# Fitting a helical minibinder to an HxlR-type helix-turn-helix protein

An arginine on a loop, just ahead of a helix, was the most distinctive residue of this site on a bacterial HTH hxlR-type domain-containing protein. Around it, other basic side chains mixed with hydrophobic ones.

Target sequence: MAGNKFQTQDMMARCVPMTSVQAVLGGKWKILILWYIAFYKVQRFGQLMRRLDGITQSSLTKQLRELEQDGFLHREIYKEIPPKVEYSLTELGQSFTPILNQMMIWSEAHLCPPDYINPFGEDRTLPE

Starting binder: SDDDGFDVEALKEKVEKAVFGKKDDEDIFDAVKYLEILVEEDDSISKKNKKKIKAFKNWLLKYVLKRIAKKEAEEDDDQ

A model of the two together, with the target as the first chain:
């Protein structure tokens, strides 16, 4: 690259799609966070604290901030009494729901006990 | 418009009234998160008032964590 040490065009041409997925959605919590928000359409911060067994307040804050910064979540703050902080999927986040559905189906088939009964019943797929 | 535009004591009173006597830890966590957002993201709030809000947020977080720990201890005693 003559005269340009940053080589920005070369860096963009070298995007590796699965590395990008891991960078954005990797870790213990982000897939599960997206699933809960997709399934219930909207989740409050406090609801996620209850649903994600073992997560700390600081960890959930970090996960949600990163997902928001990466364009998956929309945050809405209601200054009512008591205050609510709600999270919903963006258009990008909603585009990921077919993949979340396949993950859930695959996990039922391969990672759950043979006698597993899905608590969400036959309508356990994510809304479109 | 500066300090006069944000009444930290009114905020604390409203949040305390809303969460004290509540049995739902989710509402308390929402309040903690809301206070955190004010401290980190609201540029209209003075540094002095942000320090007060942060102290209240930290107190409220400790309160809800103590409540959860107390509930778990009572469940263990009940067997």
């Amino acid at each position: 690259m003559a005269g340009n040490k940053f080589q920005t065009q070369d860096m963009m041409a070298r995007c590796v799609p699965m590395t990008s997925v891991q960078a954005v959605l990797g870790g213990k919590w982000k897939i599960l966070i997206l699933w809960y928000i997709a399934f219930y359409k909207v989740q409050r911060f406090g609801q996620l604290m209850r649903r994600l067994d073992g997560i700390t307040q600081s960890s959930l804050t970090k996960q949600l901030r990163e997902l928001e910064q990466d364009g998956f979540l929309h945050r809405e703050i209601y200054k009512e009494i008591p205050p609510k902080v709600e999270y919903s999927l963006t258009e990008l986040g909603q585009s990921f729901t077919p993949i979340l559905n396949q993950m859930m189906i695959w996990s039922e088939a391969h990672l759950c006990p043979p006698d597993y009964i899905n608590p969400f019943g036959e309508d356990r797929t994510l809304p479109e | 418009s500066d300090d006069d535009g944000f009444d930290v004591e009114a905020l604390k009173e409203k949040v305390e009234k809303a969460v004290f006597g509540k049995k739902d830890d989710e509402d308390i966590f929402d309040a903690v998160k809301y206070l955190e957002i004010l401290v980190e993201e609201d540029d209209s709030i003075s540094k002095k008032n942000k320090k007060k809000i942060k102290a209240f947020k930290n107190w409220l977080l400790k309160y809800v964590l103590k409540r959860i720990a107390k509930k778990e201890a009572e469940e263990d005693d009940d067997q």

That arginine was target R44, and the binder met the site mainly through its second helix. Structures and outcomes alike came from computation, with nothing measured at the bench. Each mutant was made from the best design so far and compared with it.

## The R44 region and the Q57 edge

D30W replaced a helix 2 aspartate that formed a salt bridge with target R44, lay against K84 and hydrogen-bonded to the backbone of F45 and G46. It was predicted to be strongly deleterious. The binder could no longer be placed reliably, probably because a bulky indole cannot reproduce those polar interactions.

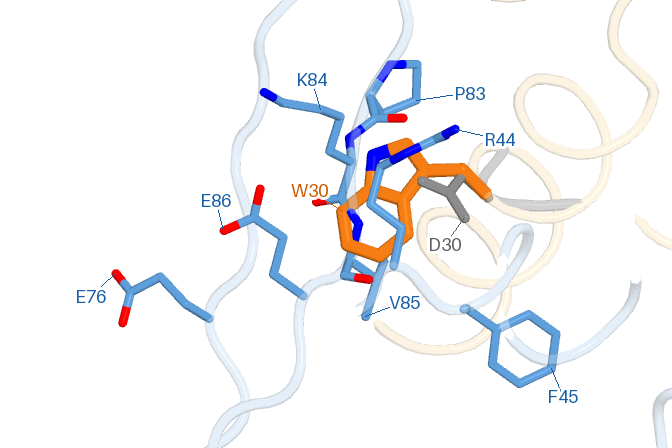
D30W overlaid on the earlier pose near target R44, F45 and K84, with the old side chain gray, the new one orange and target residues blue. The close-ups each come from a single predicted structure, whose polar contacts are dashed; the text counts only contacts that most of the models share.

On binder helix 3, L61E changed a leucine that rested against target Q57. This mutant scored below the starting design. The glutamate only grazed Q57, and it may have brought a charge to the rim with no partner to offset it.

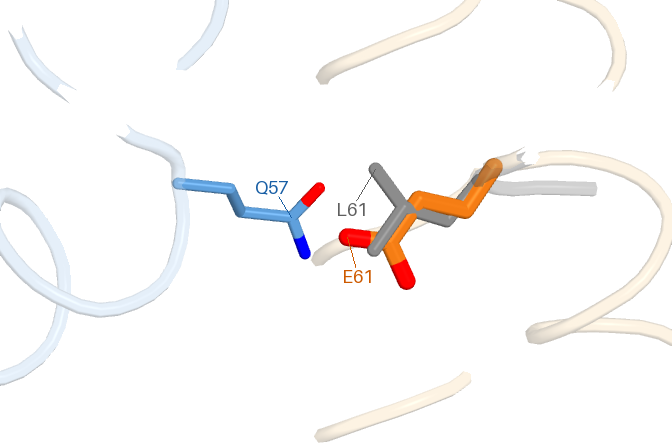
L61E beside target Q57.

D30L/Y34F altered both the aspartate paired with target R44 and a helix 2 tyrosine lying across target I77, K79 and P83. Predicted affinity was far lower, and no dependable binding mode emerged. Losing the carboxylate seemed the likelier cause, although the missing tyrosine hydroxyl was not tested separately.

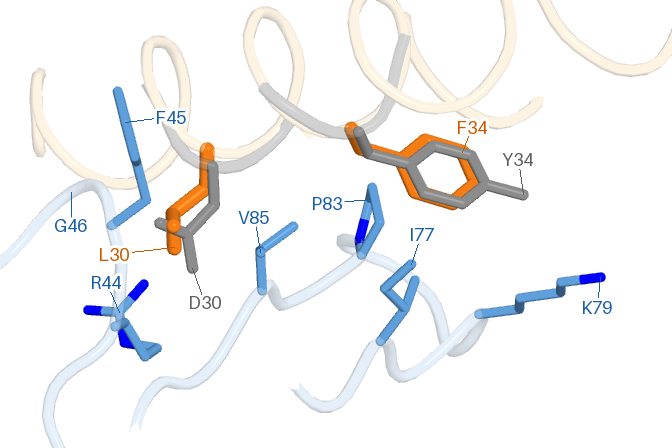
D30L/Y34F superimposed on the earlier pose, with target R44, I77, K79 and P83.

E26Q took the charge off a helix 2 glutamate that formed salt bridges with target R44 and R50. The replacement was computed to be unfavorable. Glutamine still sat against target G46, Q47 and R50, but apparently offered nothing in place of the ion pairs.

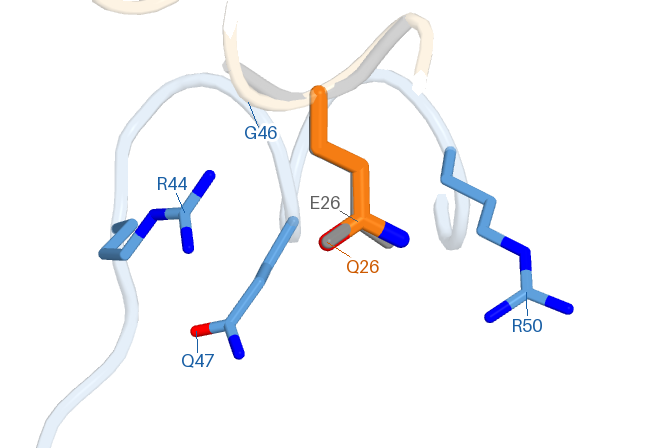
E26Q among target R44, G46, Q47 and R50.

D30Q put a longer, neutral amide where the aspartate had engaged target R44 and the adjoining backbone. It scored far below the starting design and gave no convincing complex. Polarity alone thus seemed insufficient: the position probably needed aspartate's charge, its short reach, or both.

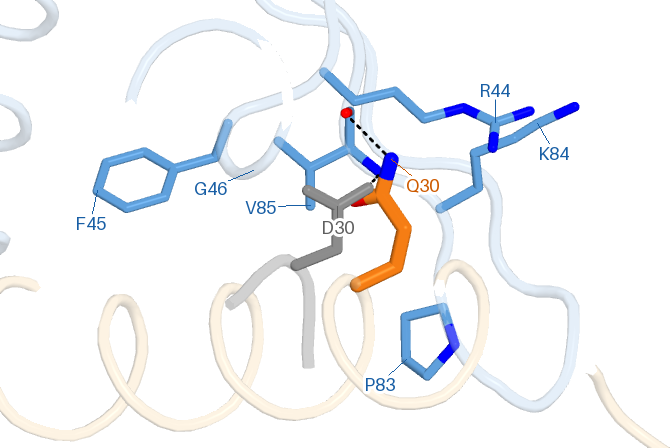
D30Q with target R44, F45, G46 and K84.

## Around target F45, M49 and Q57

In F29E/I37D, acids replaced helix 2 residues that touched target M49 (from F29) and target R75, I77 and V85 (from I37). The pair was computed to be highly unfavorable, leaving the binder's placement uncertain. Pressing charges against largely nonpolar surface was a plausible cause, though either replacement could have been responsible.

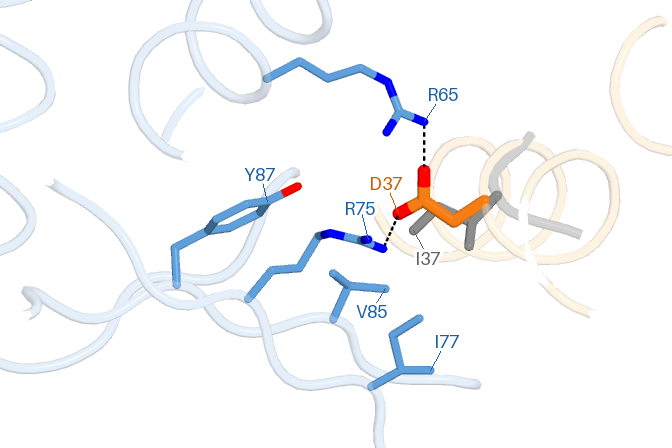
I37D near target R75, I77 and V85.

F29V/K33Q shrank the side chain on target M49 and neutralized a helix 2 lysine that contacted target F45, V85 and T61, close to the like-charged R65. The combination was predicted to be neutral and was not kept. Binder V29 reached target F45, G46 and M49, while Q33 retained the lysine's packing and hydrogen-bonded to target Q57 and T61. These contacts did not explain the lack of a gain.

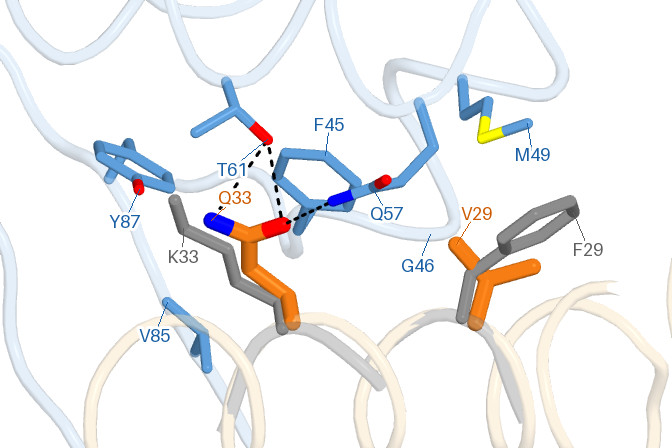
F29V/K33Q facing target F45, M49, Q57 and T61.

F29W/E72K enlarged the ring on target M49 and reversed a helix 3 charge that had no lasting contact with the target. This mutant scored above the starting design, and both replacements were carried forward. Binder W29 spread over target F45, G46, M49 and Q57, whereas K72 stayed unengaged. Broader packing by the indole was the natural explanation, but a contribution from the charge reversal could not be excluded.

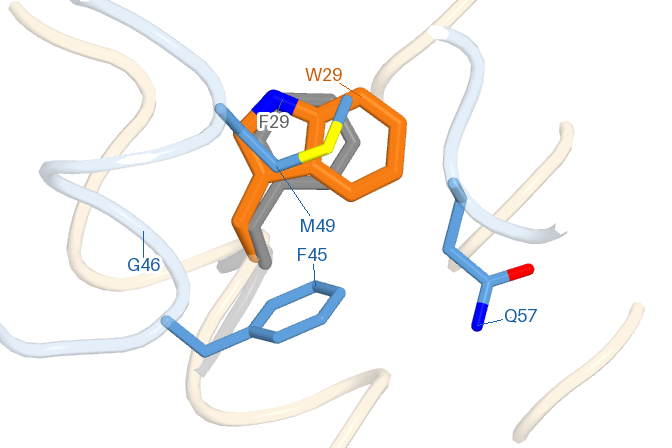
F29W against target F45, G46, M49 and Q57.

L61V shortened the helix 3 leucine, which in this background only brushed target Q57. Predicted affinity was about the same, and leucine stayed. Valine made no persistent contact, suggesting that glutamate's earlier penalty owed more to its charge than to lost packing.

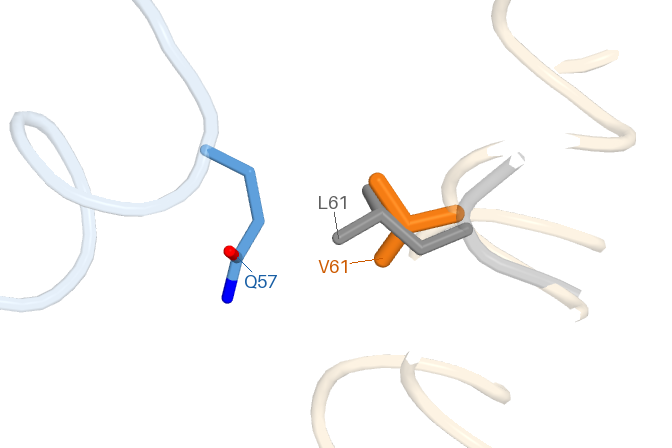
L61V next to target Q57.

## Helix 2 opposite target G46 and R50

E26Q/E36D neutralized the partner of target R44 and R50 again, and shortened a glutamate that skimmed target Q57 and T61. It was predicted to be deleterious. Binder Q26 kept its packing without the salt bridges, D36 remained marginal, and binder E40 lost its pairing with target R65. The result agreed with E26Q alone, leaving the share of E36D unclear.

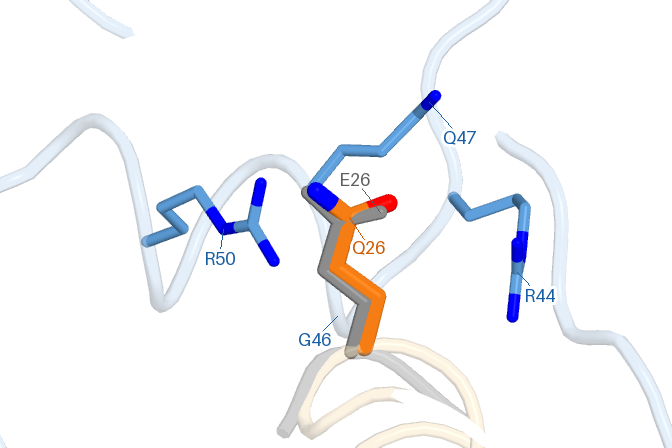
E26Q with target R44, Q47 and R50.

W29E/E36F swapped the indole covering target F45, G46, M49 and Q57 for an acid, and put a ring at the position just touching target Q57 and T61. It scored far below the best design so far, with no trustworthy docked arrangement. Both mutants carrying E29 had now fared badly, which suggested that this patch preferred a hydrophobic partner, though neither isolated that replacement.

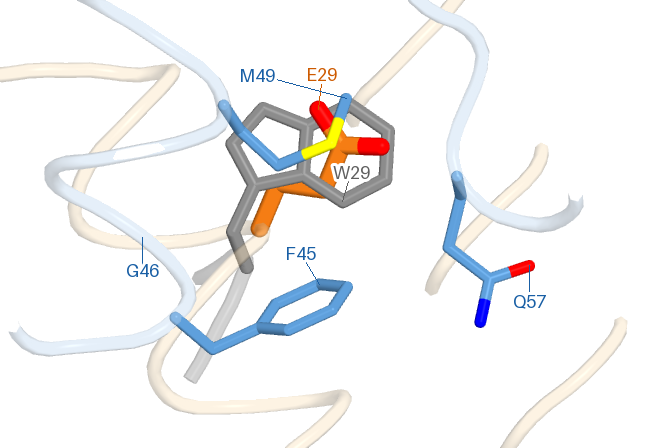
W29E laid onto the earlier pose beside target F45, G46, M49 and Q57.

E26D/Y34M shortened the acid bridging target R44 and R50 and removed the ring on target I77, K79 and P83. Predicted affinity was lower. Binder D26 paired with target R50 but no longer R44, and M34 retained only target P83. Either loss could have mattered.

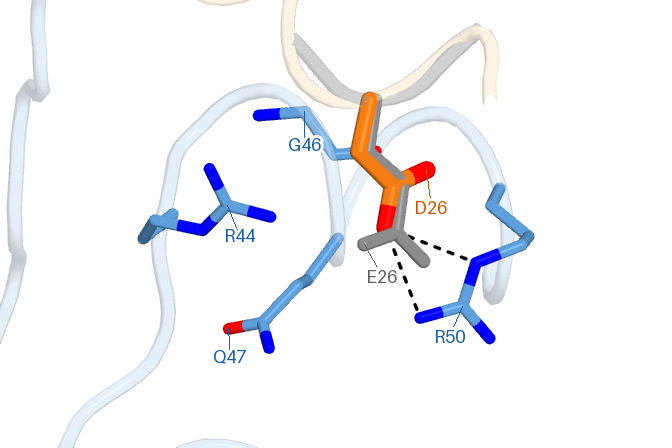
E26D near target R44, G46, Q47 and R50.

E26N placed a short amide at the same arginine-bridging position. It was predicted to be neutral, so glutamate remained. Asparagine hydrogen-bonded to target R50 and the Q47 backbone, while binder D30 shifted its backbone hydrogen bonds from target F45 and G46 to V85. The new bonds, which glutamine had not made, may have compensated for the missing charge.

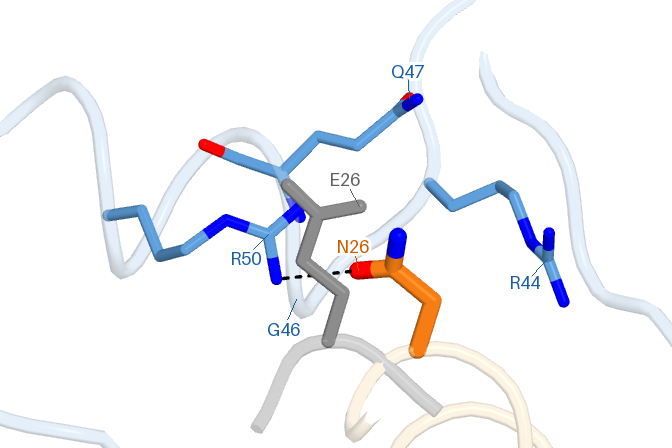
E26N alongside target R44, Q47 and R50.

## The target's I81–P83 loop

V15I added a methylene to a helix 1 residue that had no stable contact with the target. The replacement was predicted to be beneficial and was carried forward. Isoleucine touched target I81 and P83 only lightly, but binder A31 now met P83, and binder D30 gained a hydrogen bond to the target V85 backbone. The extra bulk may have helped indirectly, by seating helix 2 against the loop.

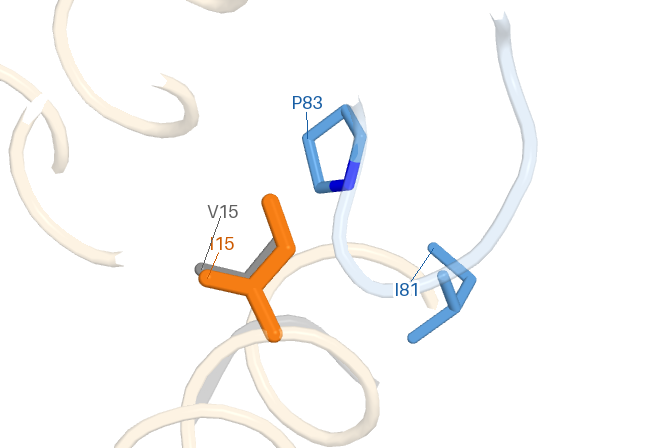
V15I beside target I81 and P83.

## Helix 2 opposite target R65

K33D reversed the charge of the lysine that lay on target F45 and V85 and hydrogen-bonded to T61, near R65. It scored level with the best design so far and was not adopted. Aspartate kept contact with target F45, formed a salt bridge with R65 and hydrogen-bonded to Y87. However, binder D27 lost target P82, and binder D30 lost target K84 and V85, so gains and losses may have cancelled.

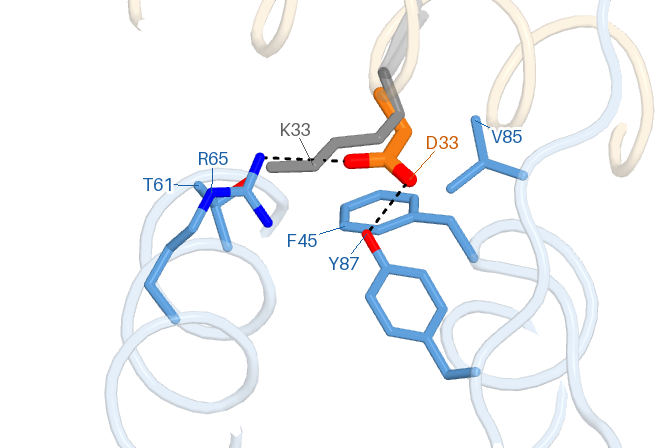
K33D among target F45, T61, R65 and Y87.

K14E/K33D combined that reversal with another at a helix 1 lysine resting on target I81. This mutant was also predicted to be neutral, and neither replacement was kept. Binder E14 still leaned on I81, suggesting a contact indifferent to charge. Binder D33 and E41 both paired with target R65, perhaps offset by lost packing on target R50, P82 and K84.

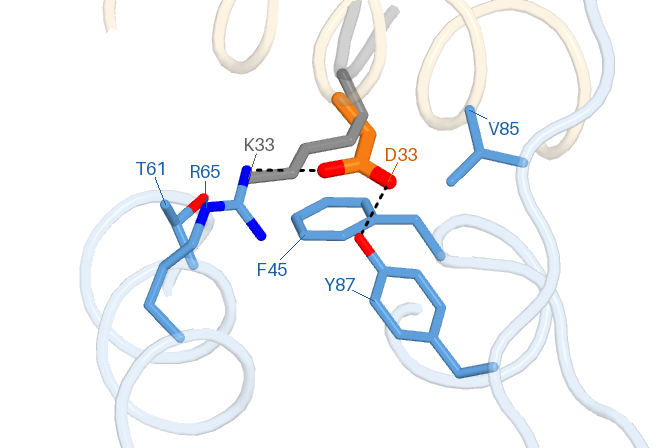
K33D in the double mutant, with target F45, R65, V85 and Y87.

## The whole interface

The best design overall carried V15I/F29W/E72K. It scored above the starting design, and its interface was predicted with confidence.

Final binder: SDDDGFDVEALKEKIEKAVFGKKDDEDIWDAVKYLEILVEEDDSISKKNKKKIKAFKNWLLKYVLKRIAKKKAEEDDDQ

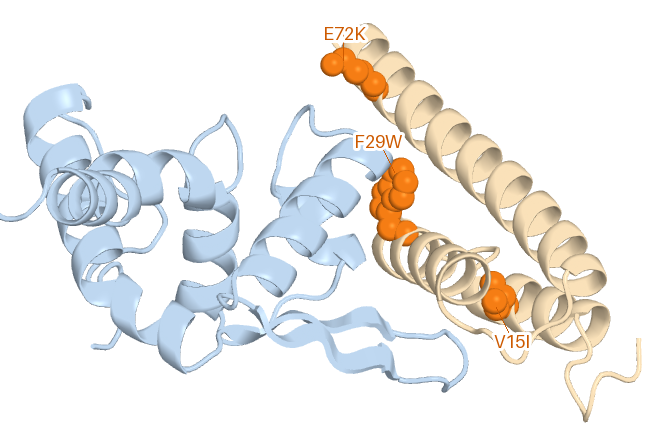
The final complex, with the target pale blue, the binder pale orange and the V15I/F29W/E72K side chains as orange spheres.

The predictions favored a binder whose second helix offered acids to the target's arginines and hydrophobic side chains to the surface between them. The clearest preference was for aspartate at binder position 30, engaging target R44 and nearby backbone. Position 26 suited glutamate, or an asparagine able to hydrogen-bond. Position 29 favored a hydrophobic residue, with tryptophan in the best design, and isoleucine at 15 was preferred to valine beside the target loop. Binder Y34 and I37 covered the area around target I77, though neither was varied alone.

Binder positions 14 and 33 tolerated charge reversal, and an added salt bridge did not guarantee higher predicted affinity. The predictions argued against replacing D30, against glutamine at 26 or glutamate at 61, and, on the evidence of double mutants, against acids at 29 and possibly 37.